Side-chain replacements in a nanobody modelled against dihydrolipoamide acyltransferase

The starting design is a 121-residue nanobody that sits across a strand, a helix and the following loop of its target, a clostridial dihydrolipoamide acyltransferase (possibly one domain of it). Every structure and binding outcome here is computed, not measured.

Target sequence: MEKAQLLNTTFTFEQVVTEDMTASKGVPGTPDVFGTPMLVMMVENTCFKCMAQAAEEGEVSVGVTVDITHSSPTPVGMKVVCTAKVEKVDKKILTFSFEVKDEAGVIGTGTHVRAYVQKAKIEAKAAAKFNK

Starting design: QVQLQESGGGLEQPGGSLRLSCATSGVDLDEYYVGWYRQAPGKQRELVATFLSRVAWSYADFVEGRFTISRDNAKNTVYLQMNGLRPEDTAVYYCHAFEYRGRTGSVDRYWGQGTQVTVSS

Computed backbone of the complex, before any changes:
């Protein structure tokens, strides 16, 4: 599958909010609701799953930018659904728009950019930083 | 050993319905991307619908809610229910399975032989 064929497709991923996904689990003293870091991770996971469809051997995707508005709290036990659309394909760089809803409505929107990389190469490049 | 065998294609009238089946073996329906592509004469093969486990799915824009992908894990079978058929849906429909091991980036792709869907004009 060519990466350009992902243009304008949508990819949907759903999950139920667990206690391990709350803001207070990551930052003590914040509310016991679906945490913004976990919303970001959900968006990244959705876009990663989308990009896997056009991955070549040894390729994974990595995040480049995240621009997200988290506009409404969601309680533990409620279903959340992320829908991501590929807005642009520029060689190995994809731009997504996304919308996340809980059972009461929209809780998050924004844009996300990811790039295809060779997993072994990016890991080697990172490890090489110890040899400055 | 992965094997994919499609059935259920045929000739239909506009507005009609068809149900495609893909019998799978060697495919973990909870771990693989499994779905349908199509190829019309003179066009590139294009995604129709896919799912990954019970919680992730994708449809092409042109489906417009007319097609539904589903599965029966007990029978190792994936379905495409096609309603509201149009002449532009005429194509060979391929079952596709894709194992992506994100930990390594390893990819394995498997195709069925295809089943012809023809919608009269």
């Amino acid at each position: 599958m060519e990466k350009a064929q992902l243009l304008n497709t949508t990819f949907t991923f759903e999950q139920v909010v667990t206690e391990d996904m709350t803001a207070s689990k990551g930052v003590p003293g914040t509310p016991d609701v679906f945490g913004t870091p976990m919303l970001v991770m959900m968006v990244e996971n959705t876009c990663f799953k989308c990009m896997a469809q056009a991955a070549e051997e040894g390729e994974v995707s990595v995040g480049v930018t995240v621009d997200i508005t988290h506009s409404s709290p969601t309680p533990v036990g409620m279903k959340v659904v992320c829908t991501a659309k590929v807005e642009k394909v520029d060689k190995k760089i994809l731009t997504f728009s996304f919308e996340v809803k809980d059972e009461a409505g929209v809780i998050g929107t924004g844009t996300h950019v990811r790039a295809y990389v060779q997993k072994a190469k990016i890991e080697a490049k990172a490890a090489a930083k110890f040899n400055k | 050993q992965v094997q994919l065998q499609e059935s259920g294609g045929g000739l239909e009238q506009p507005g009609g319905s068809l149900r495609l089946s893909c019998a799978t073996s060697g495919v973990d329906l909870d771990e693989y991307y499994v779905g349908w592509y199509r190829q019309a004469p003179g066009k590139q093969r294009e995604l129709v619908a896919t799912f990954l486990s019970r919680v992730a799915w994708s449809y092409a824009d042109f489906v417009e809610g007319r097609f539904t992908i589903s599965r029966d894990n007990a029978k190792n079978t994936v379905y495409l229910q096609m309603n509201g058929l149009r002449p532009e849906d005429t194509a060979v429909y391929y079952c596709h399975a894709f194992e992506y091991r994100g930990r390594t980036g390893s990819v394995d792709r498997y195709w069925g032989q295809g089943t012809q869907v023809t919608v009269s004009s």

Numbering is sequential along each chain, with no antibody scheme. The binder's CDR2 loop runs beside the target strand from Thr10 to Glu14. Binder Tyr33, in CDR1, lies between that strand and the helix carrying target Phe48, Lys49, Ala52 and Gln53. CDR3 covers this helix and the target loop from Ala55 to Gly58. Each trial modifies the best design so far, called the parent sequence.

Trial 1 puts threonine in place of Ala56 and leucine in place of Arg103 in the binder. The variant is predicted to bind worse than the parent sequence and is dropped. Ala56 rests against target Phe11 and Phe13, whereas threonine keeps only Phe11, so its branched side chain may fit poorly. Position 103 bonds to target Lys119 through its backbone either way.

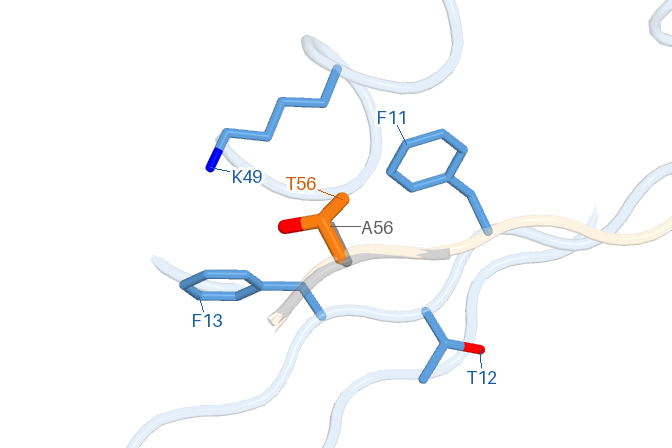
Threonine in place of Ala56 near target Phe11 and Phe13, with the old side chain gray, the new one orange and target residues blue. Here and below, any dashes link polar atoms that lie close in one sampled model; the text follows the consensus of the predictions, so the two can differ.

Trial 2 puts histidine in place of Tyr33, isoleucine in place of Thr50, asparagine in place of Tyr59 and aspartate in place of Gly105. Predicted binding is far looser, and the parent sequence stays. In the parent, Tyr33 touches target Phe11, Lys49, Ala52 and Gln53, and Gly105 pairs backbones with target Gly58. Either site could be disturbed, but the variant cannot be placed reliably enough to tell.

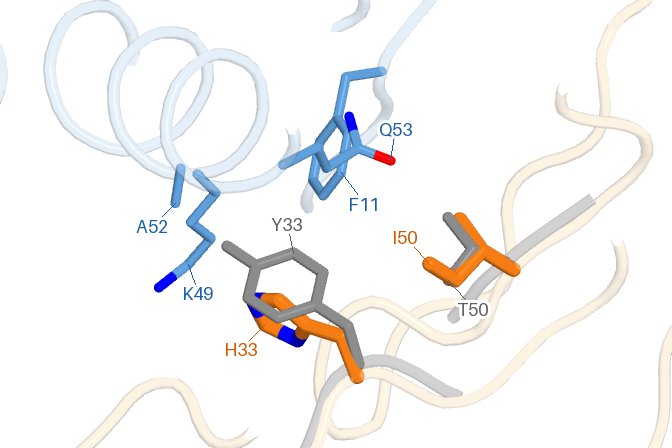
Histidine in place of Tyr33 and isoleucine in place of Thr50, overlaid on the parent pose near target Phe11 and Gln53.

Trial 3 puts phenylalanine in place of Tyr33, arginine in place of Thr104, aspartate in place of Ser106 and alanine in place of Arg109. Computed binding is far worse than that of the parent sequence, which is retained. No dependable pose emerges. The replacements remove side-chain groups that can hydrogen-bond to the target backbone, from Tyr33 to Lys49 and from Arg109 to Gln53, which may contribute.

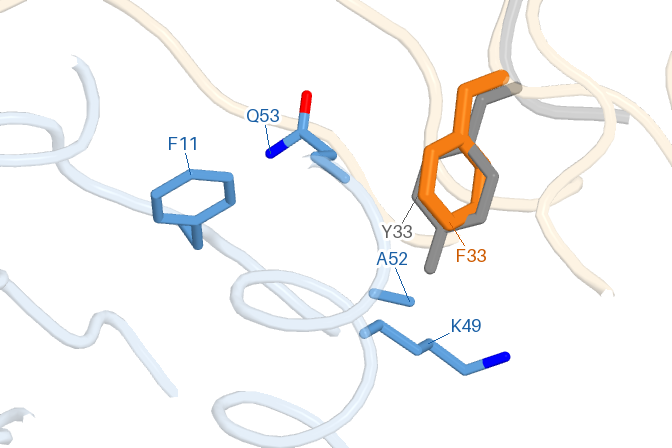
Phenylalanine in place of Tyr33 near target Phe11, Lys49, Ala52 and Gln53.

Trial 4 puts tyrosine in place of Phe98 and isoleucine in place of Gly102, both in CDR3. The pair makes for a better predicted binder, which becomes the parent sequence. Tyr98 keeps the contact with target Ala52 and Gln53 and adds a hydrogen bond to the Ala52 backbone. Ile102 brings a nonpolar side chain against target Phe48, which glycine only grazes. Either gain could account for the result.

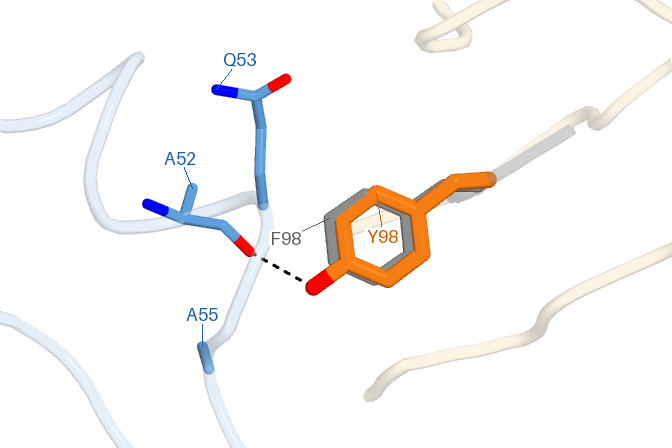
Tyrosine in place of Phe98 near target Ala52, Gln53 and Ala55.

Trial 5 puts glutamate in place of Arg54 and threonine in place of Val55, both in CDR2. The predicted advantage goes to the variant, and both replacements carry forward. Position 54 only brushes target Glu14 with either charge. Thr55 keeps the backbone pairing with Glu14 but gives up target Phe13. Elsewhere, binder Thr50 gains a hydrogen bond to target Gln53 and binder Tyr37 meets target Met1, while bonds to target Glu57 and Lys119 disappear. These mixed changes offer no clear explanation.

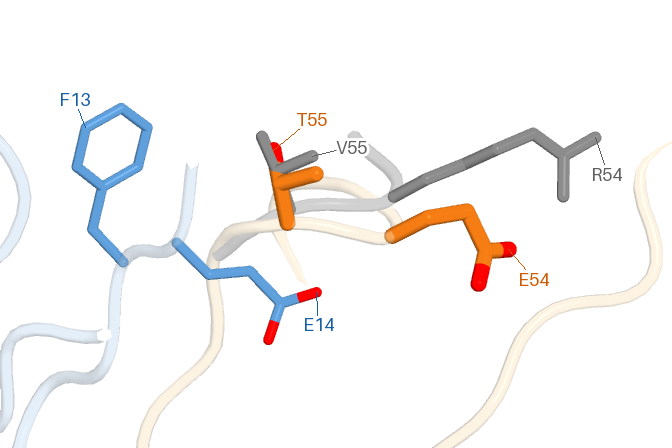
Threonine in place of Val55 and glutamate in place of Arg54 near target Phe13 and Glu14.

Trial 6 puts glutamate in place of Thr50, tyrosine in place of Glu54, valine in place of Tyr100 and threonine in place of Arg109. The modelled outcome is a steep decline, with no trustworthy pose, and the variant is discarded. In the parent, Tyr100 lies against target Phe48, Ala52 and Ala55 and bonds to the Glu59 backbone. Valine probably cannot span that site, though the bonds from Thr50 and Arg109 to target Gln53 are also at risk.

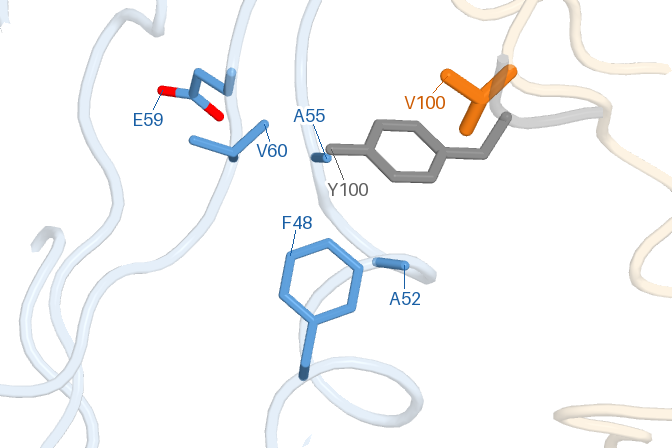
Valine in place of Tyr100, overlaid on the parent pose near target Phe48, Ala52 and Glu59.

Trial 7 puts proline in place of Ala56, arginine in place of Tyr98, tyrosine in place of Ile102 and glutamate in place of Ser106. The variant is expected to bind far worse and is set aside. Its placement is uncertain. Proline might distort CDR2 beside target Phe11, and arginine would bring a charge where Tyr98 lies against the target helix.

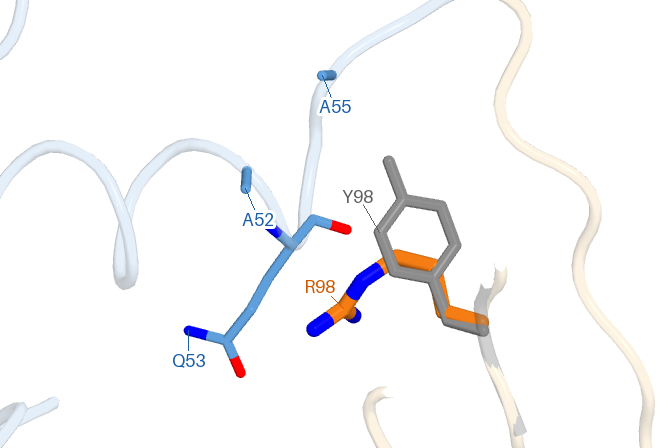
Arginine in place of Tyr98, overlaid on the parent pose near target Ala52, Gln53 and Ala55.

Trial 8 puts arginine in place of both Tyr33 and Thr55, phenylalanine in place of Gly105 and alanine in place of Ser106. The prediction is much looser binding with no settled pose, so the parent sequence stands. Arginine at 33 might be repelled by target Lys49, and a ring at 105 might crowd target Gly58, but neither effect is isolated.

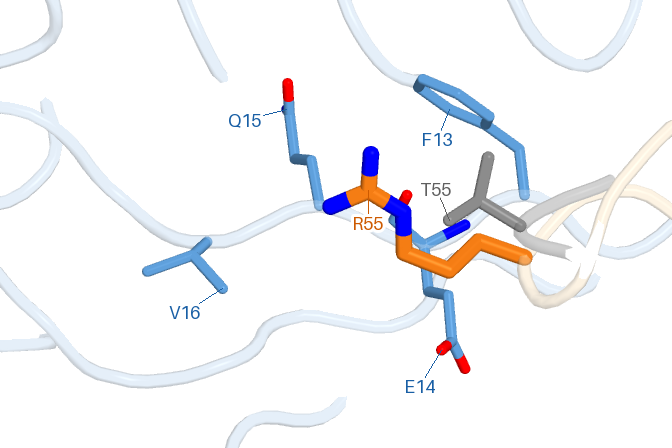
Arginine in place of Thr55, overlaid on the parent pose near target Phe13 to Val16.

Trial 9 puts leucine in place of both Thr55 and Ile102, serine in place of Ala56 and glycine in place of Ser58. Modelled binding is worse than that of the parent sequence, and nothing is kept. The leucines preserve contact with target Glu14 and Phe48, respectively. Ser56 trades target Phe11 for Phe13 and a bond to the Thr12 backbone. Gly58 loses serine's bond to target Thr10 and its hold on Phe11, while binder Tyr33 loses target Phe11, Gln53 and its bond to Lys49. Loosening around Phe11 plausibly outweighs the gains.

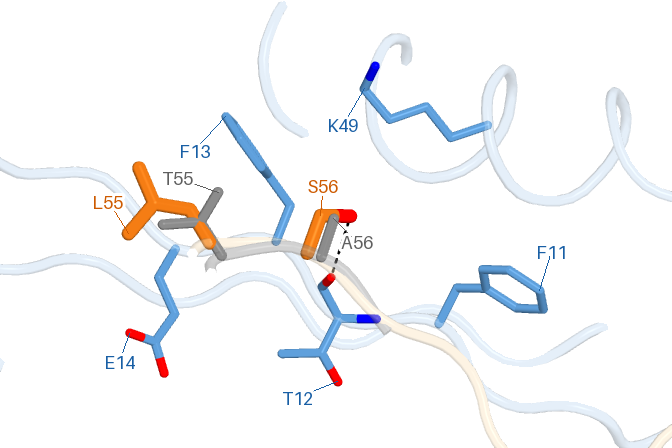
Serine in place of Ala56 and leucine in place of Thr55 near target Phe11 to Glu14.

Trial 10 puts threonine in place of Ser58 and valine in place of Tyr100. This makes for a far worse binder in the prediction, and the parent sequence remains. Again a variant with valine at 100 has no reliable pose. That points toward the missing tyrosine ring and hydroxyl, although threonine's extra methyl near target Phe11 may also matter.

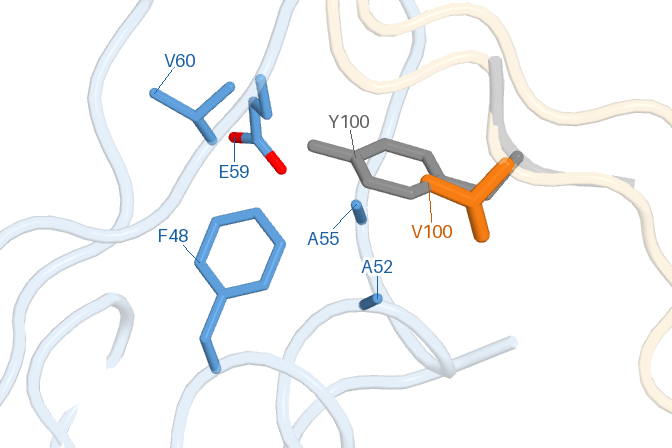
Valine in place of Tyr100, overlaid on the parent pose near target Phe48, Ala55 and Val60.

Trial 11 puts aspartate in place of Tyr33, valine in place of Ala56, arginine in place of Gly105 and lysine in place of Val107. The parent sequence holds a large computed advantage and stays. The variant's position is unresolved. Charged side chains probably suit neither the partly nonpolar site under Tyr33 nor the close approach of Gly105 and Val107 to the target loop.

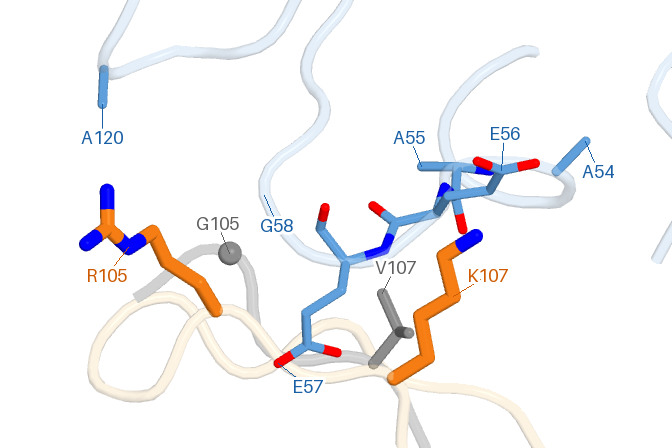
Lysine in place of Val107 and arginine in place of Gly105, overlaid on the parent pose near target Glu56, Glu57 and Gly58.

Trial 12 puts glycine in place of Ala56, threonine in place of Ser58, isoleucine in place of Gly105 and lysine in place of Arg109. The predicted outcome is a large decline, and the variant is dropped. As in the other trials that replace Gly105, no credible pose results. Backbone pairing with target Gly58 may need glycine's small size or flexibility, though other replacements always accompany this one.

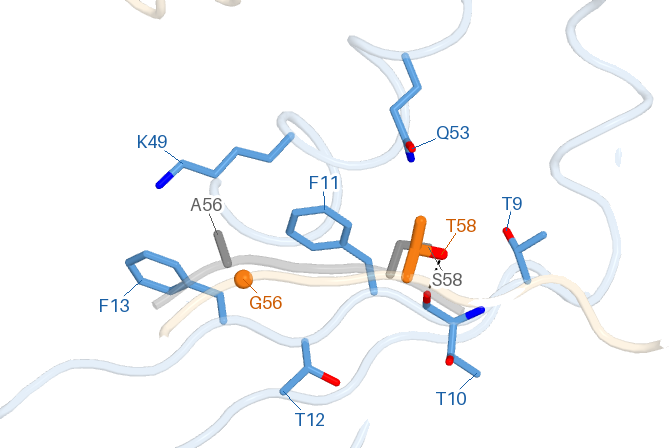
Threonine in place of Ser58 and glycine in place of Ala56 near target Thr10, Phe11 and Phe13.

Trial 13 puts leucine in place of both Tyr98 and Glu99, proline in place of Ile102 and threonine in place of Ser106. The variant is predicted to bind better and becomes the parent sequence. Leu98 touches target Gln53 but lacks tyrosine's hydrogen bonds, so these appear dispensable. Pro102 keeps target Phe48, Thr106 only skims target Glu57, and position 99 has no lasting contact before or after. Binder Val107 gains target Ala55. The contacts explain little, though proline may stiffen CDR3 in a useful shape.

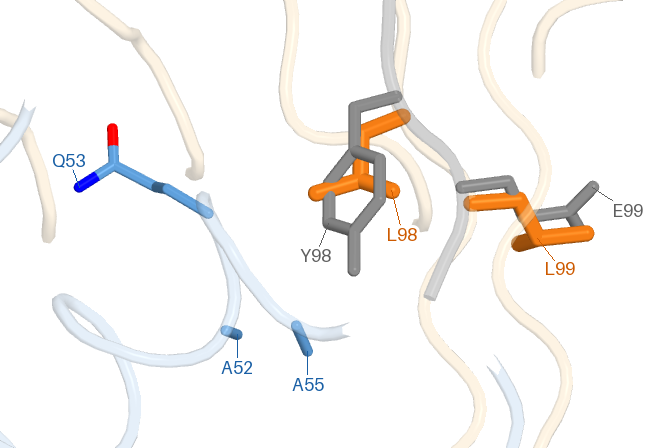
Leucine in place of both Tyr98 and Glu99, with target Ala52, Gln53 and Ala55.

Trial 14 puts alanine in place of both Glu54 and Val107. Binding is expected to be far looser, and neither replacement is kept. Val107 nestles against target Ala55, Glu56 and Glu57 and bonds to Glu57 through its backbone, while alanine holds none of these. Because Glu54 hardly reaches the target, the shortened side chain at 107 is the likelier cause. Binder Tyr33 also loses target Phe11, amid other shifts.

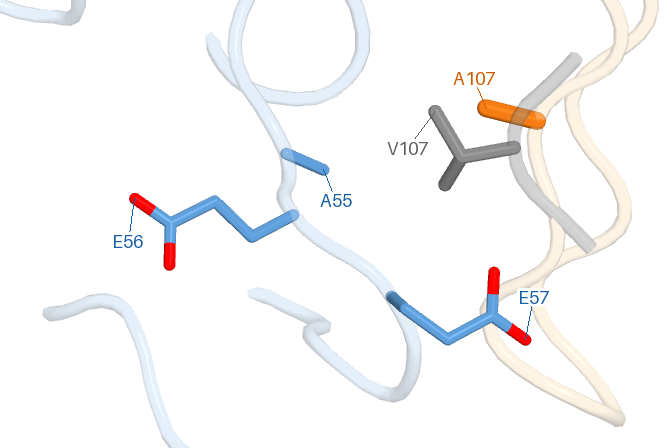
Alanine in place of Val107 near target Ala55, Glu56 and Glu57.

Trial 15 puts phenylalanine in place of Tyr33 and serine in place of Thr55. Computed binding is worse than that of the parent sequence, which is retained. Phe33 still meets target Phe11, Ala52 and Gln53 but loses both the contact and the hydrogen bond with Lys49. Ser55 keeps threonine's contacts, so the missing tyrosine hydroxyl is the more plausible cause. Bonds to target Gln53 and Asn8 also disappear elsewhere.

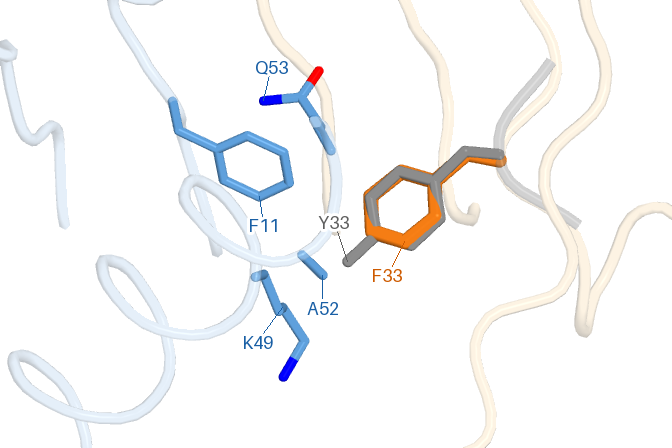
Phenylalanine in place of Tyr33 beside target Phe11, Lys49, Ala52 and Gln53.

Trial 16 puts leucine in place of Thr55 and arginine in place of Tyr100. These make for a much worse predicted binder and are discarded. Arginine only grazes the site that tyrosine fills, while binder Pro102 loses target Phe48 and binder Val107 loses target Ala55. This suggests that Tyr100 helps seat the rest of CDR3. Leu55 keeps only the backbone bond with target Glu14 and may share the cost.

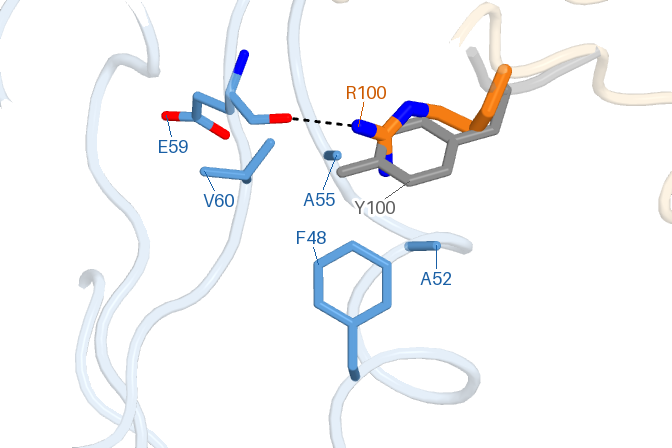
Arginine in place of Tyr100 near target Phe48, Ala52, Ala55 and Glu59.

The best design overall comes from trial 13 and is predicted to bind far better than the start, with a confidently modelled interface. It differs from the start by carrying Glu54, Thr55, Leu98, Leu99, Pro102 and Thr106.

Final design: QVQLQESGGGLEQPGGSLRLSCATSGVDLDEYYVGWYRQAPGKQRELVATFLSETAWSYADFVEGRFTISRDNAKNTVYLQMNGLRPEDTAVYYCHALLYRPRTGTVDRYWGQGTQVTVSS

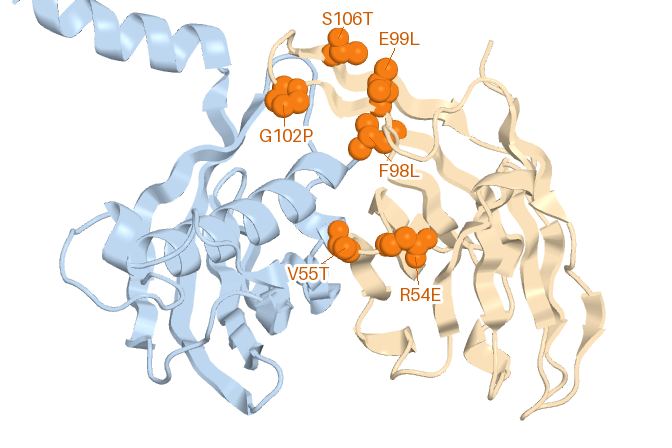
The final complex, with the target pale blue, the binder pale orange and side chains that differ from the start as orange spheres.

Against this target, the predictions favor tyrosine at binder positions 33 and 100, each laying a ring against the helix and hydrogen-bonding to the target backbone. Along the target strand, they favor a CDR2 that pairs backbones through Thr55, Trp57 and Tyr59, with small Ala56 and Ser58 beside target Phe11. Along the target loop, they favor Gly105 and the nonpolar bulk of Val107, with Thr50 and Arg109 supplying hydrogen bonds to nearby target Gln53. There is more latitude at binder position 98, where tyrosine and leucine both appear in improved designs, and at 102, where isoleucine or proline covers target Phe48.

The predictions disfavor variants that remove either key tyrosine, give position 105 a side chain, shrink or charge position 107, or resize positions 56 and 58. Every trial combines replacements, so each preference for a single position remains an inference.